Designing a nanobody against a DUF3794 domain-containing protein

The target is a DUF3794 domain-containing protein from a Clostridia bacterium: MTEVMHHPKKPVKIVSPIEVGIGESQVLVVTEIPLRPSAQRIVDIIREVEVTSCKAISNKVIINGELRKIILYLPDCGAVGGAGNNNNNHRRPNHNKDGCDANLGCRVRSSDVKAACVNAPFAMFIEVDGAREGDICIIEEAKVEGAKEEERDIQNDGSFGALLEKTVVQVVAKVARQAQTPVRPEWP

The starting nanobody, numbered sequentially along its chain, is the first template: EVQLVESGGGLVQAGGSLRLSCAASGSTFKDSAHRWYRQAPGKQRELVASIQDGSSNHYVDSVKGRFTISRDNAENTLYLQMNSLKPEDTAVYYCWDRPNFSSGLPYWGQGTQVTVSS

Predicted complex (target, then binder):
């Protein structure tokens, strides 16, 4: 069996991204959200993070984003499904508490769920050593890490007319750079 | 599950004072919102006061300057100091605890009677 000798081929350059670095940081986004009508109970808060721009500068990336919130709430507590909740022989006078009393074990059956929608813009930076202007910024992760709510504008009936929400947003960003990389083709 | 037990109610003459206590169990008490409500005979239950970390305490107008809500996070106990009591303050007083604000349902105590005589 005869082996074949080949002359080395000239290198060919390809353009490919190389990783410069990766960084992560957090920002606290504080929003006061009016609730009209006033809320008796929060049903759920749905939060989504979107990064709208990422720009590399010297040793950093600058990030702009939006924190979108949908607050589902009840202005009235409403009636809830379940045995025994509407027994007038045993009930104290109240503010229709069935949908606002965990002791009664309940489902929300009200068609009066309201939504408050908020877009909260935010900006932050992340340190990425070696980053330069013109480098490619890639968002690896953008998420809500946690939140805390405070009732504001509390009314005499116990409803609240505003919600102060503090949300921690975490962003992970990678910086890459286009570089020419020599490679040698292989002969068959 | 949260359980709430009120105490400290009773009969008092007008102008007197009472302190209500509410012992909570099964709650991350510090992270909850807390309130006192009251219900007079033949009337709807009404808010009296509220307390939550990071916010100023809230009082309804009829009790401002006379009642003070406070809590002891180490003892998981909510308080209502009631001074300068009036016959109109006669009611059953209820403790209220809402764990995890965003989607939690509130819990109610069984109530303690406060009666203010003329």
């Amino acid at each position: 069996m005869t082996e074949v000798m080949h002359h080395p081929k000239k290198p060919v350059k390809i353009v490919s991204p190389i990783e410069v670095g990766i960084g992560e940081s957090q920002v606290l986004v504080v929003t006061e959200i009016p609730l009209r009508p006033s809320a008796q109970r929060i049903v759920d808060i749905i939060r989504e993070v979107e990064v709208t721009s990422c720009k590399a500068i010297s040793n950093k990336v600058i990030i702009n984003g939006e924190l979108r919130k949908i607050i589902l709430y009840l202005p009235d507590c409403g009636a809830v499904g379940g045995a025994g909740n509407n027994n007038n022989n045993h009930r104290r006078p109240n503010h229709n508490k069935d949908g606002c009393d965990a002791n009664l074990g309940c489902r929300v059956r009200s068609s009066d769920v309201k939504a408050a929608c908020v877009n909260a813009p935010f900006a932050m930076f992340i340190e990425v050593d070696g980053a330069r202007e013109g480098d490619i910024c890639i968002i690896e992760e953008a998420k809500v890490e946690g939140a805390k709510e405070e009732e504001r504008d509390i009314q005499n009936d116990g409803s609240f007319g505003a919600l102060l929400e503090k949300t921690v947003v975490q962003v992970v960003a990678k910086v890459a750079r286009q570089a020419q990389t020599p490679v040698r083709p292989e002969w068959p | 599950e949260v359980q709430l037990v009120e105490s400290g109610g009773g009969l008092v003459q007008a102008g007197g004072s009472l302190r209500l206590s509410c012992a909570a169990s099964g709650s991350t008490f510090k992270d909850s919102a807390h309130r006192w409500y009251r219900q007079a005979p033949g009337k709807q239950r009404e808010l009296v006061a509220s307390i939550q970390d990071g916010s100023s305490n809230h009082y309804v107008d009829s009790v401002k300057g006379r009642f003070t809500i406070s809590r002891d996070n180490a003892e998981n106990t909510l308080y209502l100091q009631m001074n300068s009591l009036k016959p109109e303050d006669t009611a059953v007083y209820y403790c209220w605890d809402r764990p995890n604000f965003s989607s939690g349902l509130p819990y109610w105590g069984q109530g303690t009677q406060v009666t203010v005589s003329s």

All structures and outcomes here come from computation, and none was measured in an experiment.

What does R98F do in CDR3, where the arginine forms a salt bridge with the target's E151? The swap is predicted to be very harmful, and the template stays. No reliable binding pose emerges, probably because phenylalanine leaves the glutamate without this positive partner.

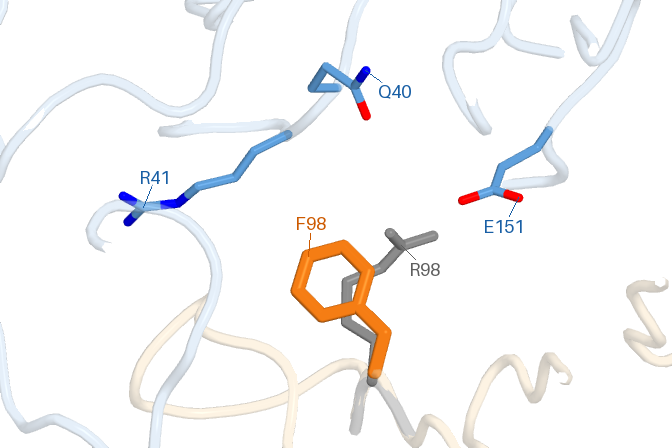
R98F is laid onto the template's pose near target Q40, R41 and E151, with the old side chain gray, the new one orange and target residues blue. These views use one predicted model apiece and draw its polar contacts as dashes; a bond that most other predictions lack is treated as absent in the text.

How does Q52Y fare in CDR2, where the glutamine hydrogen-bonds to the target backbone at E149 and E151? It is predicted to be harmful and is dropped. The pose becomes uncertain, suggesting that a bulky ring cannot reproduce the slender amide's fit against this strand.

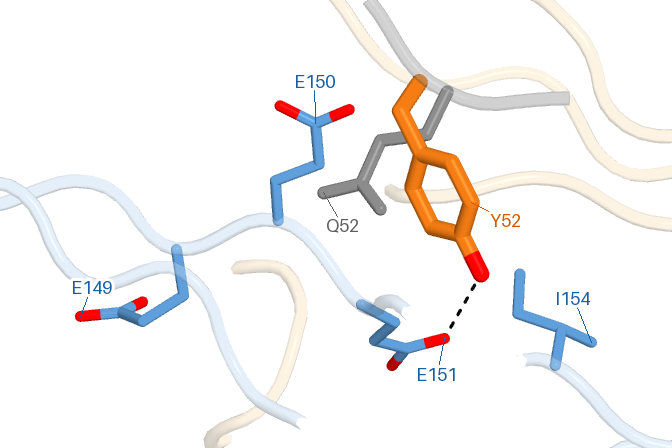
Q52Y is shown with target E149, E150, E151 and I154.

What happens with G54D and L105D together? In CDR2, G54 grazes the target's E150, while L105 in CDR3 rests against the target's R41, A102 and C106. The pair is predicted to be harmful, gives no dependable pose and is discarded. Repulsion from E150 or lost hydrophobic packing could be responsible.

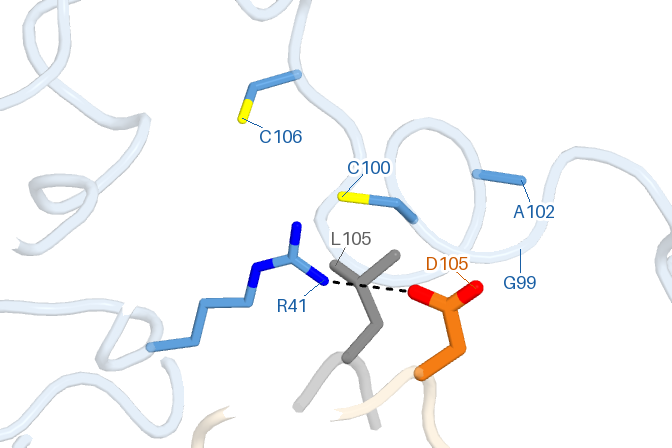
L105D is shown with target R41, C100, A102 and C106.

Do S50I and Y107L make a difference, given that S50 in CDR2 brushes the target's I154 and Y107 in CDR3 lies against its A102? This round is predicted to be harmless, but without a gain the template stays. I50 meets the target's I154, L107 has no lasting contact, and the pose shifts. Binder D53 gains a salt bridge with target K148, while binder L105 and P106 lose some packing, so the changes may cancel.

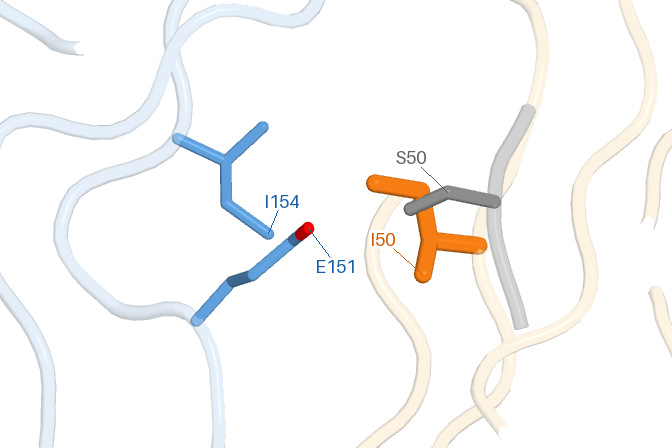
S50I is shown with target E151 and I154.

Can CDR3 take S102D and S103R? S102 sits against the target's I45, and S103 skims its R41, I42 and V43. The combination is predicted to be harmful and is set aside. With no trustworthy pose, one can only infer that charges suit this largely hydrophobic patch poorly.

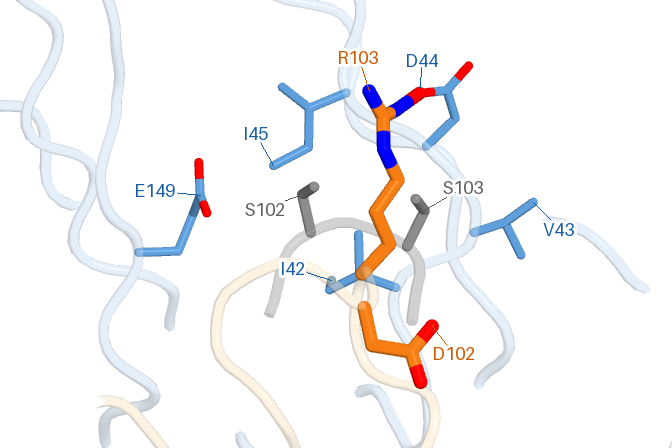
S102D and S103R are shown with target I42, V43, D44, I45 and E149.

What about D53T in CDR2 with F101S in CDR3? D53 only grazes the target's E150, and F101 its E149 and E151. These swaps are predicted to be harmless, though they are not kept. T53 makes no steady contact, S101 still brushes target E149, and binder Q52 loses its bond to that residue's backbone. Neither replaced side chain seems to contribute much in this template.

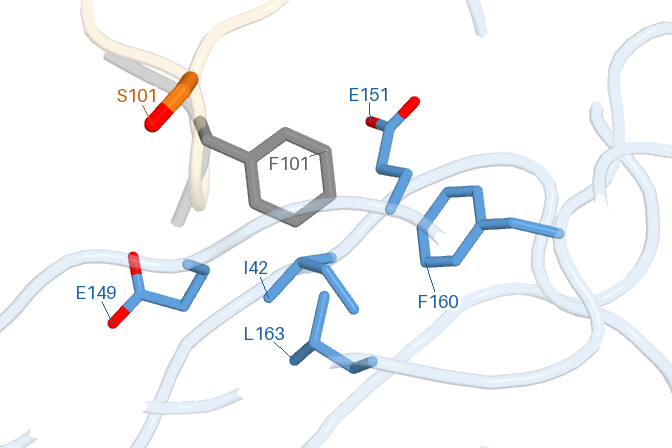
F101S is shown with target I42, E149, E151, F160 and L163.

What follows from R98W with P106A? R98 pairs with the target's E151, while P106, also in CDR3, contacts its C100 and shares a backbone hydrogen bond with its A102. The round is predicted to be severely harmful, and both swaps are dropped. No convincing pose remains. The missing salt bridge could be enough to explain this, leaving the proline's role unclear.

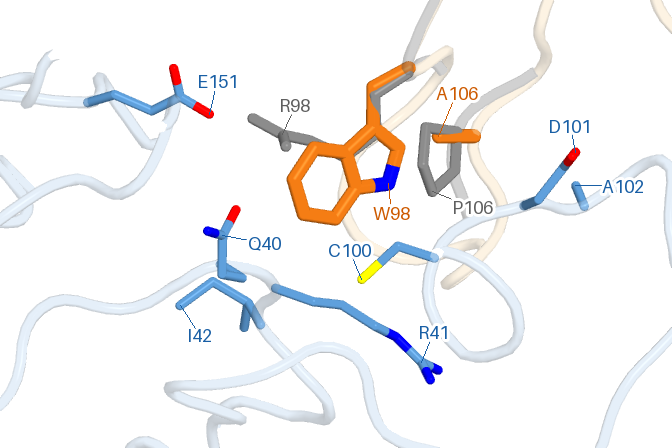
R98W and P106A are laid onto the template's pose near target R41, C100, A102 and E151.

How do S55R and R98I work out? S55 in CDR2 hydrogen-bonds to the target's E150, next to the E151 that binder R98 engages. Together they are predicted to be harmful, so the template stands. The pose is unresolved, and an arginine added in CDR2 apparently cannot make up for the one removed from CDR3.

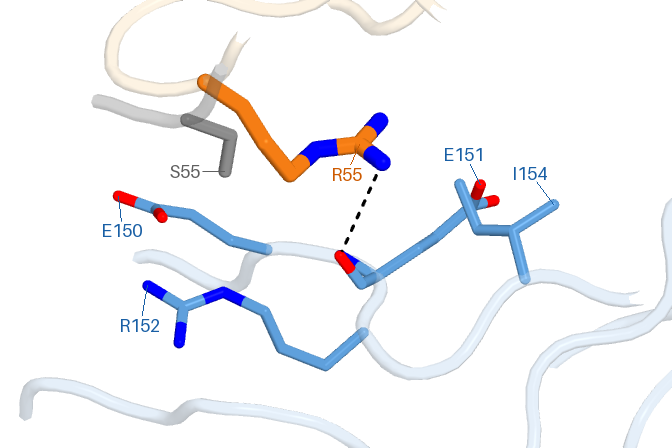
S55R is shown with target E150, E151, R152 and I154.

What do S50D and H58N change in CDR2, where S50 lightly touches the target's I154 and H58 leans on it? They are predicted to be harmless and are not carried forward. D50 now contacts target I154, while N58 loses steady contact. Binder D53 pairs with target K148 and framework W108 reaches target H95, perhaps offsetting the loss.

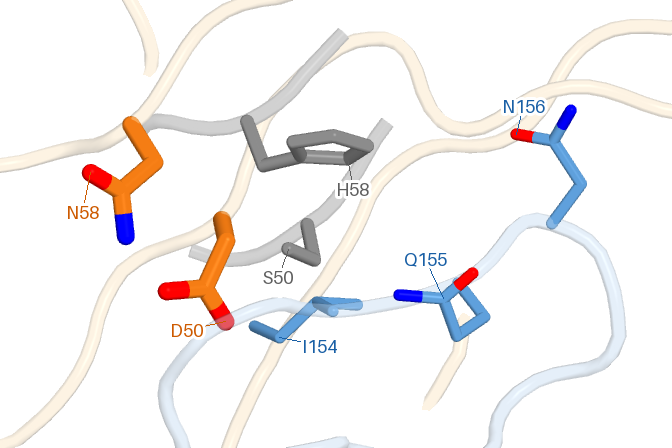
S50D and H58N are shown with target I154, Q155 and N156.

What comes of R98Y with F101H, replacing the salt bridge partner of the target's E151 and a ring that skims its E149 and E151? This pair is predicted to be strongly harmful, yields no credible pose and is left behind. Every replacement of binder R98 so far removes its charge and fares poorly, which points to the salt bridge.

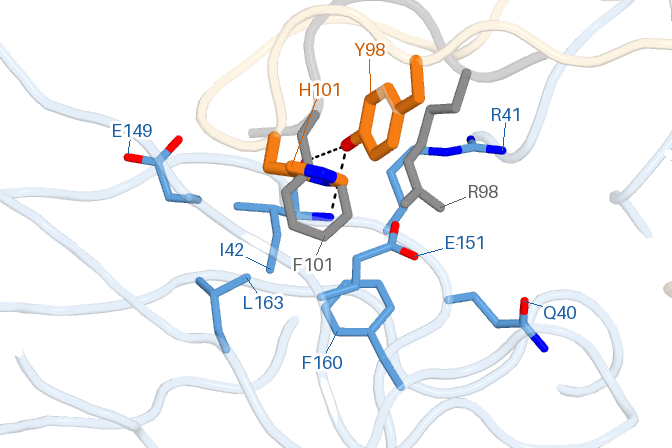
R98Y and F101H are shown with target R41, I42, E149, E151 and F160.

Where do R35L and S50E lead? R35 in CDR1 also forms a salt bridge with the target's E151 and hydrogen-bonds to the backbone of its G158, while S50 brushes its I154. The swaps are predicted to be very harmful and are rejected, with no reliable pose. Since binder position 50 tolerated aspartate earlier, losing the arginine is the likelier cause, though the longer glutamate may contribute.

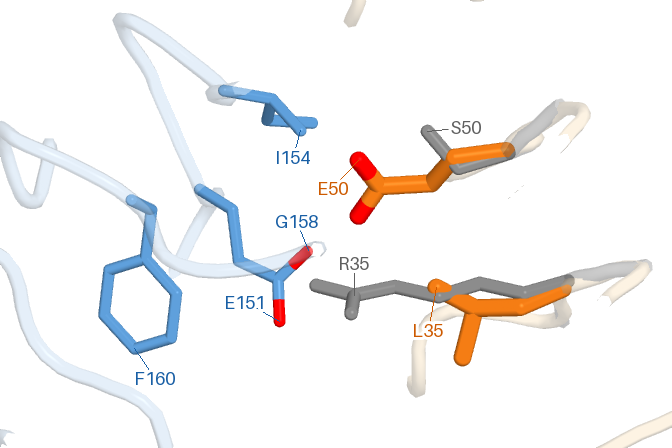
R35L and S50E are laid onto the template's pose near target E151, I154, G158 and F160.

What is the effect of G54Y with G104S? G54 grazes the target's E150, and G104 in CDR3 has no regular contact. The pair is predicted to be helpful and becomes the template. Y54 lies against the target's K148 and E150, and its backbone hydrogen-bonds to E150, while S104 stays clear. Binder D53 gains a salt bridge with target K148 and binder S103 meets target I42, although binder Q52 loses its bond to target E149. The ring plausibly covers the long stems of the charged side chains, but neither swap is tested alone.

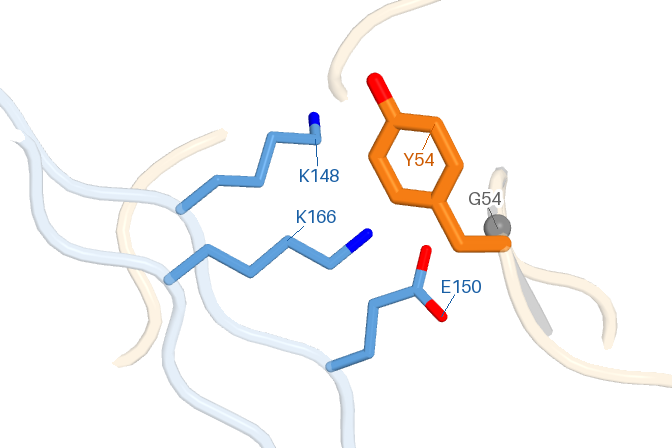
G54Y is shown with target K148, E150 and K166.

How does this template respond to D53N and Y107S, with D53 now paired with the target's K148 and Y107 resting on its A102? The round is predicted to be markedly harmful and is not adopted. No dependable pose appears. Both positions tolerated other swaps earlier, so the salt bridge may matter more now, or serine may be too small where leucine sufficed.

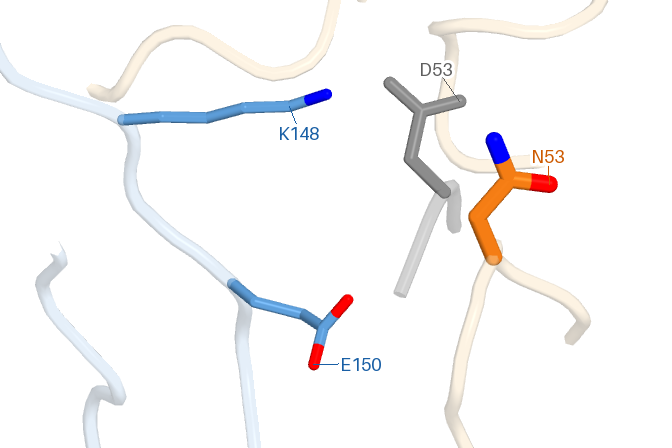
D53N is shown with target K148 and E150.

What does S102I do alone, now that the serine sits against the target's I42 and E149? It is predicted to be helpful and joins the template. I102 keeps those contacts and reaches the target's L163, while binder D53 loses its packing against target K148 but keeps the salt bridge. A branched hydrophobic side chain probably fills this patch better, consistent with the earlier setback involving aspartate here.

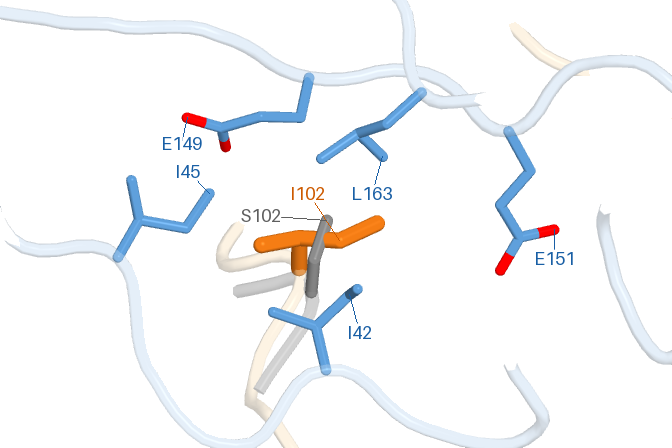
S102I is shown with target I42, I45, E149, E151 and L163.

And S56P with H58Y in CDR2? S56 has no steady contact, while H58 rests on the target's I154 and hydrogen-bonds to its backbone. These swaps are predicted to be helpful, and both enter the template. Y58 keeps the packing and hydrogen-bonds to the target's N156 instead, likely thanks to its longer reach. P56 makes no lasting contact but might stiffen the loop, so the credit cannot be divided.

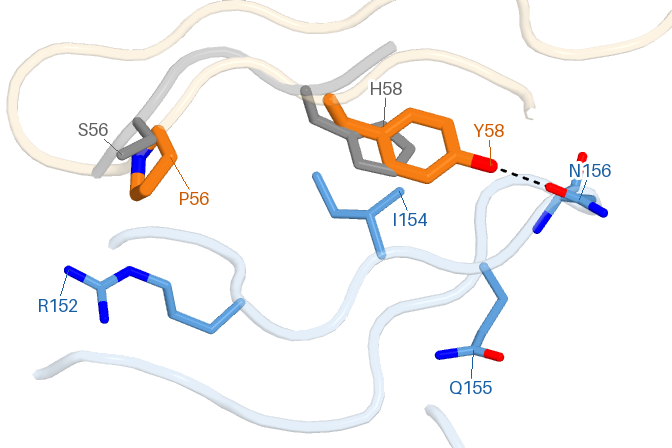
S56P and H58Y are shown with target R152, I154, Q155 and N156.

Does D31E matter in CDR1, where the aspartate just brushes the target's K148? The swap is predicted to be harmless, and the template is unchanged. E31 touches that lysine just as lightly, suggesting that extra length adds little at this edge.

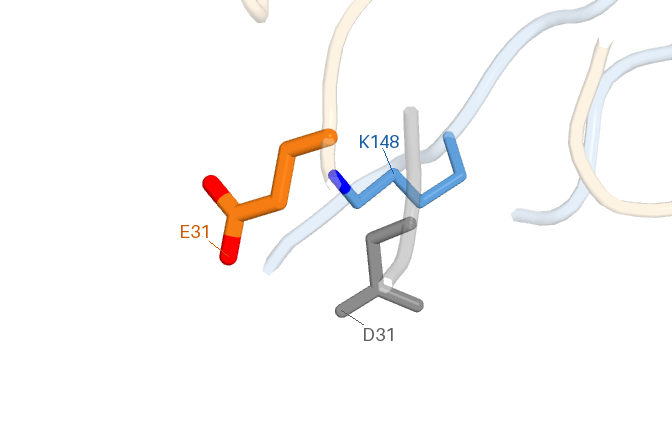
D31E is shown with target K148.

The best design carries G54Y, S56P, H58Y, S102I and G104S. It is predicted to be far better than the start, though its modelled interface is only moderately certain.

Its sequence is: EVQLVESGGGLVQAGGSLRLSCAASGSTFKDSAHRWYRQAPGKQRELVASIQDYSPNYYVDSVKGRFTISRDNAENTLYLQMNSLKPEDTAVYYCWDRPNFISSLPYWGQGTQVTVSS

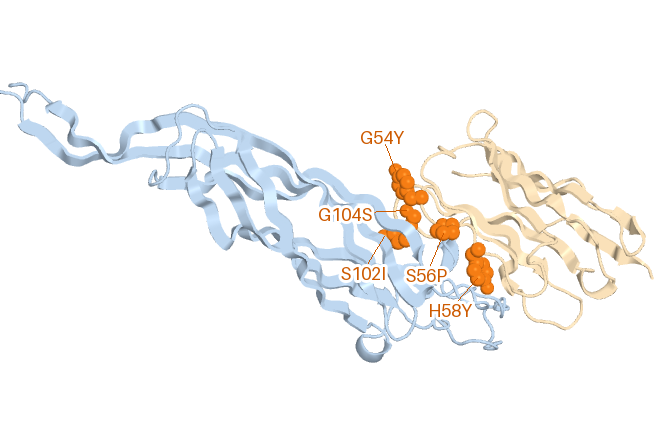
The whole final complex shows the target in pale blue, the binder in pale orange and side chains that differ from the start as orange spheres.

What does this target want from a binder? The predictions favor arginines at binder positions 35 and 98, both paired with the target's E151. Along the same strand, they favor binder Q52 bonding to the backbone, D53 pairing with target K148, Y54 covering target K148 and E150, and S55 bonding to target E150 and R152. Binder position 58 suits a tyrosine that reaches target I154 and N156. In CDR3, they favor a hydrophobic I102 against target I42 and L163, with binder L105 and P106 retained near target C100.

The predictions argue against removing either arginine or putting a bulky ring at binder position 52. Less firmly, since the swaps came in pairs, they discourage acids at binder positions 54, 102 and 105, arginine at 103, and losing D53 once its salt bridge has formed.